# Reading a minibinder's interface with Protein SprT-like

The target, Protein SprT-like: MDEQQLQQLTEQLSLTYFKKPFRHRAYFNSRLKTTGGRYLLNSHNIELNKKYLTEHGQKELEGIIKHELCHYHLHLEGKGYKHRDKDFRTLLKEVGAPRFCTPLEKEKKPQRKVRTYKCEACGQTFLRKRKMDTSRYVCGKCGGKIKEIIKKG

The starting minibinder, 91 residues long: NRRVREFKKLLDPEEIAEAGEDYDRIDDGMYLFSGEYSEDETEEQLEHTLDELKDRLEEARNGSREERRRLRRVIRFMRRLIRRYRRFRRQ

The two are predicted to dock like this:
Amino acid sequence: MDEQQLQQLTEQLSLTYFKKPFRHRAYFNSRLKTTGGRYLLNSHNIELNKKYLTEHGQKELEGIIKHELCHYHLHLEGKGYKHRDKDFRTLLKEVGAPRFCTPLEKEKKPQRKVRTYKCEACGQTFLRKRKMDTSRYVCGKCGGKIKEIIKKG
Amino acid sequence: NRRVREFKKLLDPEEIAEAGEDYDRIDDGMYLFSGEYSEDETEEQLEHTLDELKDRLEEARNGSREERRRLRRVIRFMRRLIRRYRRFRRQ
Repeated sequence: MDEQQLQQLTEQLSLTYFKKPFRHRAYFNSRLKTTGGRYLLNSHNIELNKKYLTEHGQKELEGIIKHELCHYHLHLEGKGYKHRDKDFRTLLKEVGAPRFCTPLEKEKKPQRKVRTYKCEACGQTFLRKRKMDTSRYVCGKCGGKIKEIIKKG
Repeated sequence: NRRVREFKKLLDPEEIAEAGEDYDRIDDGMYLFSGEYSEDETEEQLEHTLDELKDRLEEARNGSREERRRLRRVIRFMRRLIRRYRRFRRQ
């Protein structure tokens, strides 16, 4: 599915389920990691995450598009368009859009290495997700002092 | 949007990474501060994330205690982030 096909699908869903035209742009945003889609308040455009199409198929993508179209139409009509507003929840149910996406495969998270520690004596490196109390712990290999290596951002 | 990029420099990447371990969409939030969105769009997306977390917590009321604790941690983080961003915008 290319971007022209996404635009046509979004326009078709808007007419089919909302009885109203979609007059702005729908496009894929590859920077979305786990978010299924976004409605943008200023541009009125809709961004979609292509991973949901690739991993779960077109029916999942259509559900996400309908979810974002609820925000779009309600916002433009001056109604409760936020996720917890009654108007939004009612419309979401009426069009059969899901509240939540089917999860992507997040079990493939590599080691998100947050902190690197290094022994000053032997050079042994330790990787931790949480901050280590270097005043209490020593290198398990040689007993040397451990120091955090801070990367510049 | 330059103002949004300036706010990004005030964020602690280690705190964001910790929150991202509890909820993957926190990582998506870091790109929100790239400057591609307006200040209003950025704030709305943060509020949308918080609202989704609150809904997930409500659905988890009969689920595991660990999941509810994780969701409450992320909700607290999001509330702090939104307060900091609103304060930043007023300056």

The site is rich in loops and positive charge. The binder's third helix meets the target loop from Arg31 to Thr35. Its fourth helix runs from target Leu41 past Lys82, His83 and Arg84 to Arg99 and Phe100, presenting acidic side chains along the way.

All structures and binding effects here are computed, not measured. Each mutant is built on, and compared with, the best design so far, called the baseline. Residues belong to the binder unless assigned to the target.

## The start of helix 4 and its neighbours

The first mutant swaps Glu41 to Asp. The glutamate lies against target Leu41 and Asn42, hydrogen bonding to the latter's backbone. The predicted interaction gains strength over the baseline, and Asp41 is kept. It touches target Leu40 and bonds to the backbone of target Leu41, which may better suit its shorter reach.

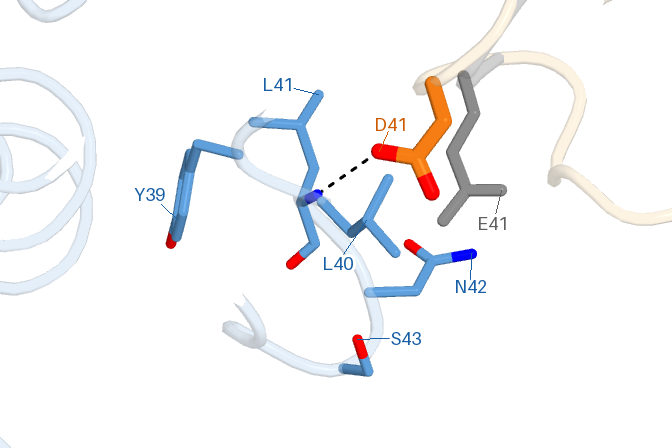
Glu41 to Asp, with the old side chain gray, the new one orange, and target residues including Leu40, Leu41 and Asn42 blue. Dashes in these pictures mark polar contacts in a single prediction; the text goes by what most predictions agree on, which may be fewer bonds.

Next come Asp28 to Glu and Glu44 to Phe. Asp28 hydrogen bonds to target Lys33, Thr34 and Thr35, while Glu44 rests on target Lys82. This binder is a far stronger predicted hit and becomes the baseline. In a shifted pose, Glu28 keeps those bonds and Phe44 nestles among target Leu41, His71, Tyr81 and Lys82. Burying the ring plausibly helps, though neither swap is tested alone.

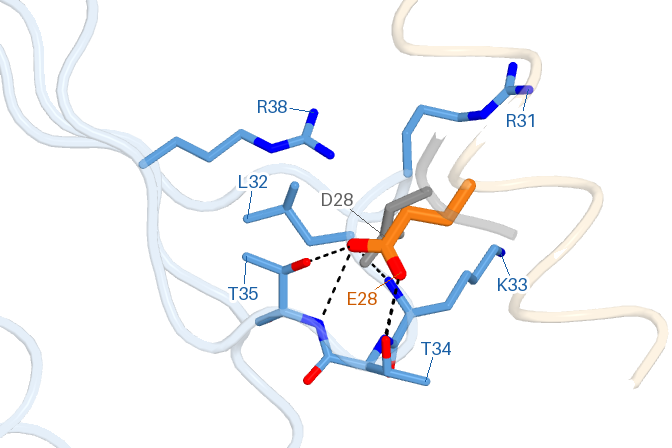
Asp28 to Glu beside target Lys33, Thr34 and Thr35.

Glu47 to Met replaces a salt bridge partner of target Lys82. With this swap, the binder is expected to track the baseline closely, so Glu47 stays. Methionine finds no lasting contact, suggesting that the bridge contributes little.

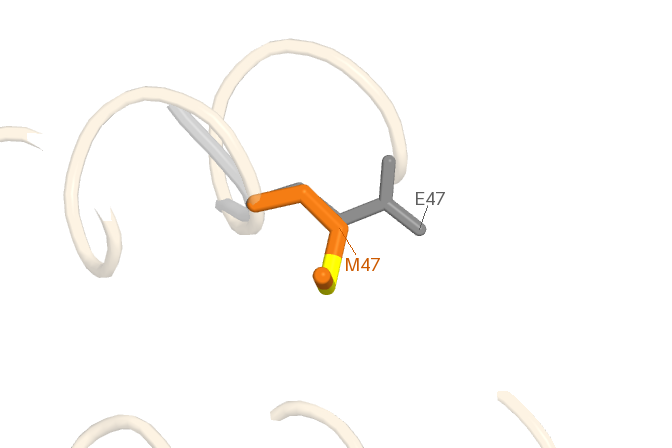
Glu47 to Met, with no target residue near enough to draw.

## Helix 3 and its flanking loops

Tyr37 to Trp is paired with Glu59 to Ile. Tyr37 hydrogen bonds to target Arg38 and Glu47 and touches target Leu40; Glu59, on helix 4, touches target Phe100. If we introduce both, we see looser predicted binding, and the pair is dropped. Neither new residue holds a contact. Losing the tyrosine hydroxyl may matter, but the two effects cannot be separated.

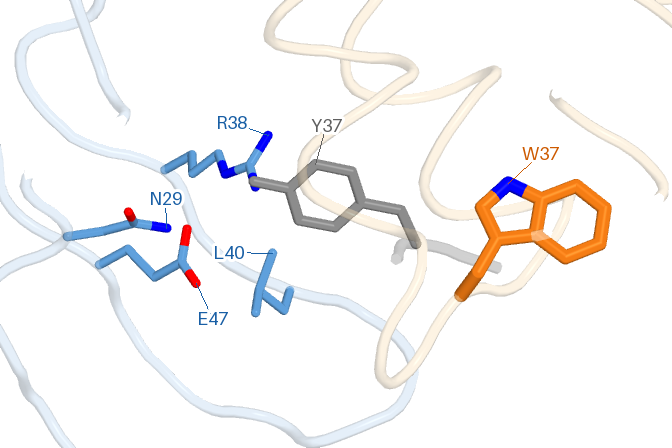
Tyr37 to Trp near target Arg38, Leu40 and Glu47.

Tyr23 to Phe alters a loop residue lying against target Val114, Leu127 and Lys129. Afterward, the binder is predicted to bind as before, and Tyr23 remains. The phenylalanine loses those contacts as the pose moves, so they seem dispensable.

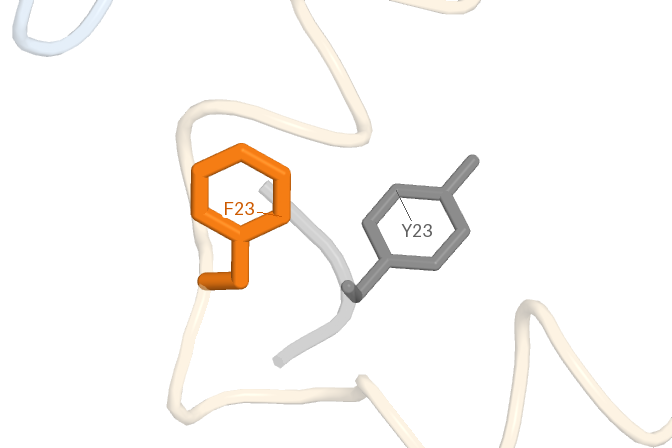
Tyr23 to Phe, with no target residue within drawing range.

Asp24 to Leu changes the adjacent residue, which forms salt bridges with target Lys106 and Lys129. With leucine present, the modelled hold is steady, and the baseline stands. Leucine touches target Thr34 and Lys106, while new polar contacts elsewhere may offset the lost bridges.

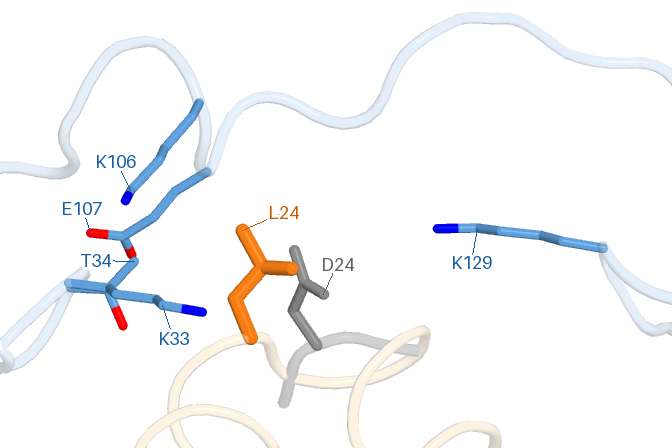
Asp24 to Leu near target Thr34, Lys106 and Lys129.

One mutant combines Asp24 to Tyr, Tyr31 to Asp and Glu59 to Met. The old residues meet those two target lysines, target Arg31 and target Phe100, respectively. The predicted interaction keeps the baseline's strength, and nothing is carried forward. Tyr24 rests on target Thr34, Asp31 only grazes target Arg31, and Met59 stays against target Phe100. A new bridge from Glu36 to target Arg31 may compensate for the losses.

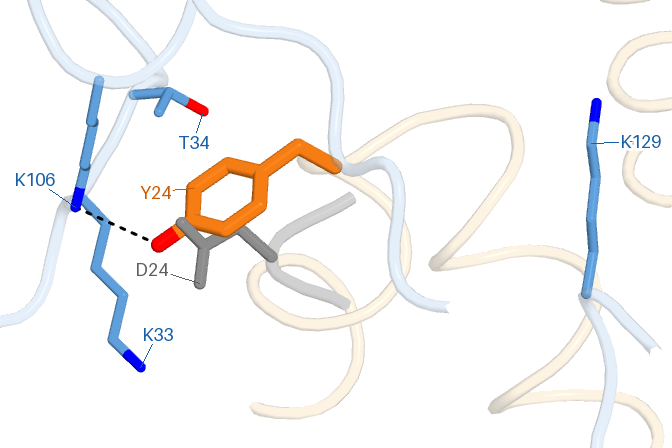
Asp24 to Tyr near target Lys33, Thr34, Lys106 and Lys129.

Ile26 to Trp comes with Glu28 to Ser. Ile26 touches target Leu127, and Glu28 bonds to target Lys33, Thr34 and Thr35. The predicted hit is comparable, leaving the baseline unchanged. Trp26 brushes target Thr34, and Ser28 merely touches target Lys33. However, Asp24, Arg25 and Asp27 gain hydrogen bonds to this target loop, perhaps standing in for the glutamate.

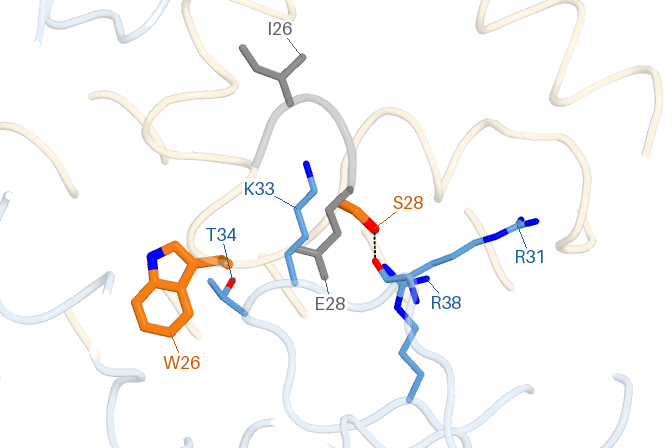
Glu28 to Ser and Ile26 to Trp, with target Lys33, Thr34 and Arg38.

## Along the face of helix 4

His48 to Asn replaces a ring that hydrogen bonds to target His67 and His71 and lies against target His83. As long as Asn48 is included, the binder is predicted to outbind the baseline, so it is adopted. Only the contact with target His83 survives. The contacts do not explain the gain, though a ring may fit awkwardly among these histidines.

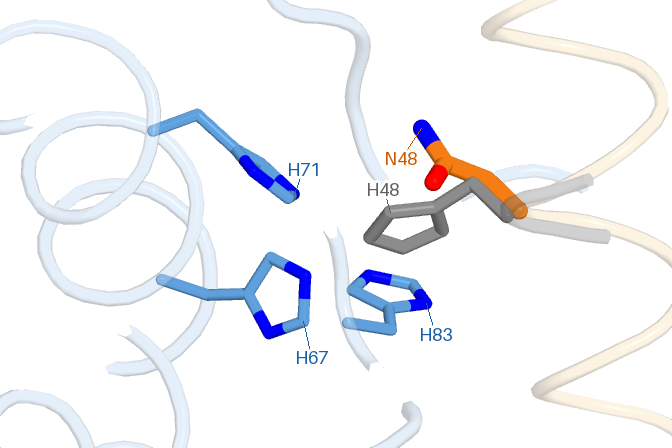
His48 to Asn among target His67, His71 and His83.

Asp51 to Leu changes a residue that touches target His83 and forms a salt bridge with target Arg84. If we make this swap, predicted binding loosens, so Asp51 stays. Leucine touches both residues but cannot pair with the arginine's charge, a likely cost.

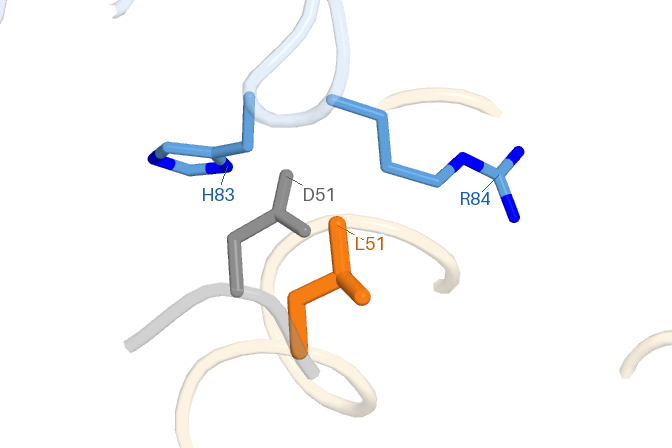
Asp51 to Leu beside target His83 and Arg84.

Arg25 to Lys accompanies Gln45 to Ser. Arg25 touches target Thr34 and bridges to target Glu107; Gln45 lies on target Arg38 and bonds to the backbone of target Tyr39. After these swaps, the binder is expected to bind more loosely, and both are discarded. Lys25 keeps only target Thr34, and Ser45 has no stable partner, probably being too short. Either loss could be responsible.

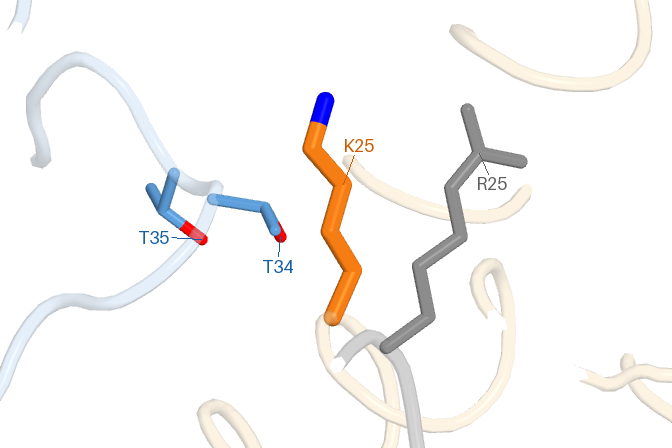
Arg25 to Lys beside target Thr34 and Thr35.

Glu59 to Asp shortens the acid resting on target Phe100. With aspartate present, the predicted hold stays about the same, and the baseline stands. Asp59 touches the same ring, which probably explains the similarity.

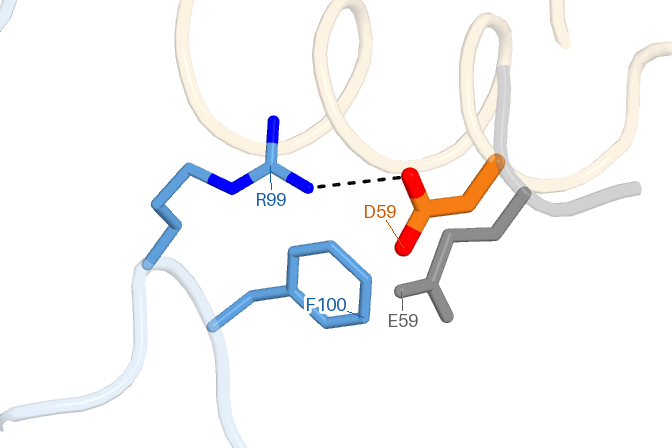
Glu59 to Asp beside target Arg99 and Phe100.

Phe44 to Tyr adds a hydroxyl to the ring surrounded by target Tyr39, Leu41, His71, Tyr81 and Lys82. The computed interaction loses strength against the baseline, so Phe44 remains. Tyrosine hydrogen bonds to target His71 but leaves target Lys82 as the pose shifts. The new bond may not repay the cost of taking a hydroxyl out of water.

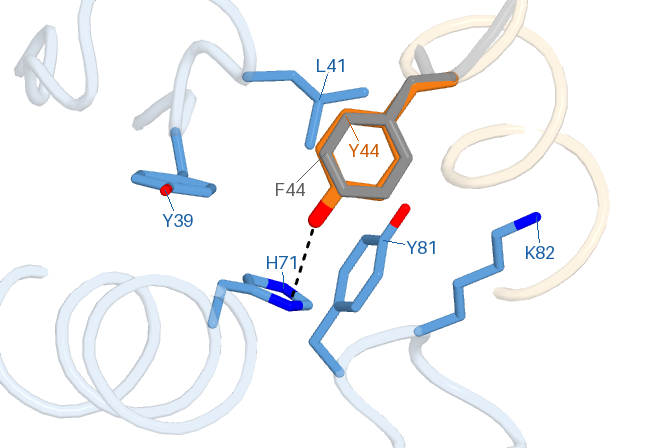
Phe44 to Tyr among target Tyr39, Leu41, His71, Tyr81 and Lys82.

## Helix 3 and the target's histidine cluster

Glu28 to Asp, Gly29 to Val and Glu59 to Asp arrive together. Glu28 bonds to target Lys33 through Thr35 and bridges to target Arg38, Gly29 has no regular partner, and Glu59 touches target Phe100. This binder is a stronger predicted hit, and all three swaps are kept.

Asp28 preserves the loop bonds and adds a backbone hydrogen bond with target Arg38, while Asp59 bridges to target Arg99. Val29 makes no lasting contact, though replacing glycine may stiffen the backbone. Asp59 alone made little difference earlier, and no single swap can take the credit.

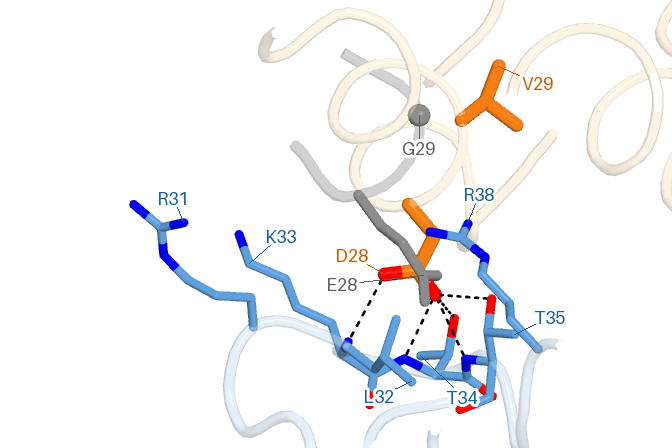
Glu28 to Asp and Gly29 to Val, with target Arg31 through Thr35 and Arg38.

Asn48 to Tyr replaces a residue that touches target His83 and shares a backbone hydrogen bond with it. With Tyr48 included, the binder is predicted to underperform the baseline, and the swap is dropped. Tyrosine touches target His67, His71 and His83, hydrogen bonding to the first. Despite these contacts, its bulk may crowd the cluster.

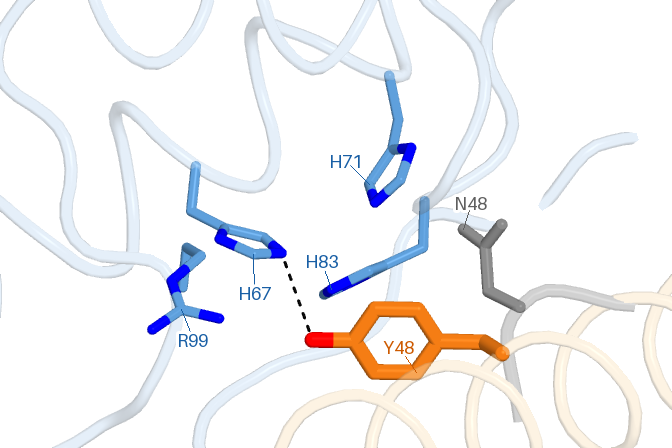
Asn48 to Tyr among target His67, His71 and His83.

Leu32 to Arg is combined with Glu36 to Arg. Leu32 leans on target Arg38, while Glu36 has no persistent contact. If we introduce both, modelled binding is looser, and neither is kept. Arg32 bonds to target Asn29 but sits near the positive target Arg38, and Arg36 finds no partner. Repulsion from this basic surface is a plausible cause, and either swap could contribute.

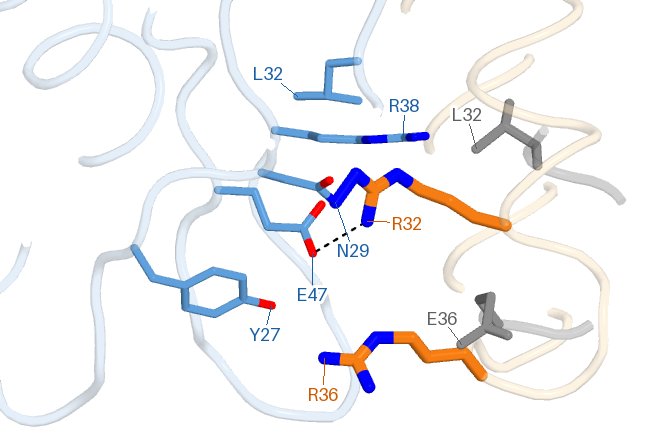
Leu32 to Arg and Glu36 to Arg, with target Asn29, Arg38 and Glu47.

Arg25 to Gly comes with Asn48 to Leu. Arg25 touches target Thr34, and Asn48 meets target His83. Provided both swaps are present, the predicted hold tightens, and both are adopted. Gly25 scarcely reaches target Thr34, while Leu48 keeps the backbone bond with target His83 and also lies against target His71. Elsewhere, Glu14 and Glu18 gain bridges to target Arg115. Leucine may fill the space without a ring's crowding, but its effect is not isolated.

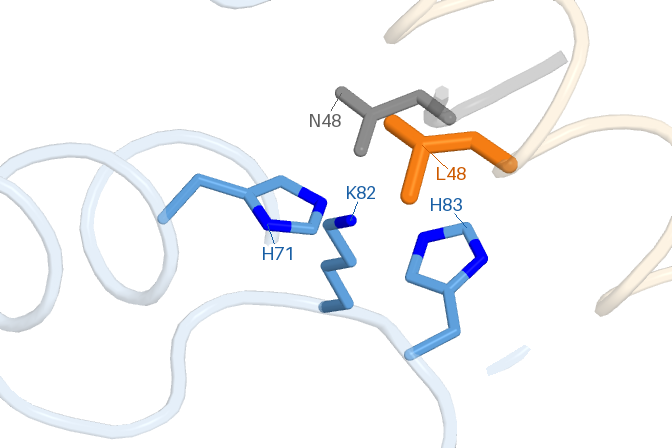
Asn48 to Leu beside target His71, Lys82 and His83.

## The whole interface

The best design in the series: NRRVREFKKLLDPEEIAEAGEDYDGIDDVMYLFSGEYSEDDTEFQLELTLDELKDRLEDARNGSREERRRLRRVIRFMRRLIRRYRRFRRQ

It differs from the start at Gly25, Val29, Asp41, Phe44, Leu48 and Asp59. Its predicted binding is far better, and its interface is modelled with confidence.

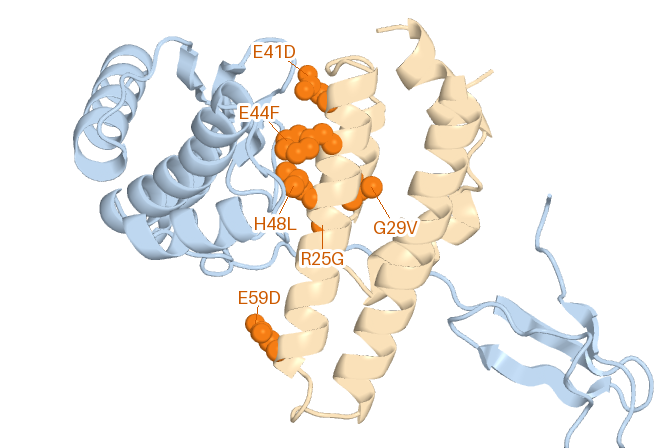
The final complex, with the target pale blue, the binder pale orange, and side chains that differ from the start as orange spheres.

The predictions favor a nonpolar centre on helix 4: phenylalanine at 44 against target Leu41, His71 and Tyr81, and a medium-sized, nonaromatic residue at 48 against target His83. Leucine fills that place in the best design, though polar asparagine also does better than either ring tried.

Around this centre, they favor short acids: Asp41 for the target backbone and Asp51 beside target Arg84, with Asp55 and Asp59 meeting target arginines in the final model. Either Asp or Glu at 28 engages target Lys33 through Thr35, although neighbours may substitute. Tyr37, Gln45 and Leu32 appear worth keeping, on evidence from paired swaps only, while positions 23, 24 and 47 tolerate the changes tried.

The predictions argue against tyrosine at 44 or 48, leucine in place of the acid at 51, and added positive charge near target Arg38.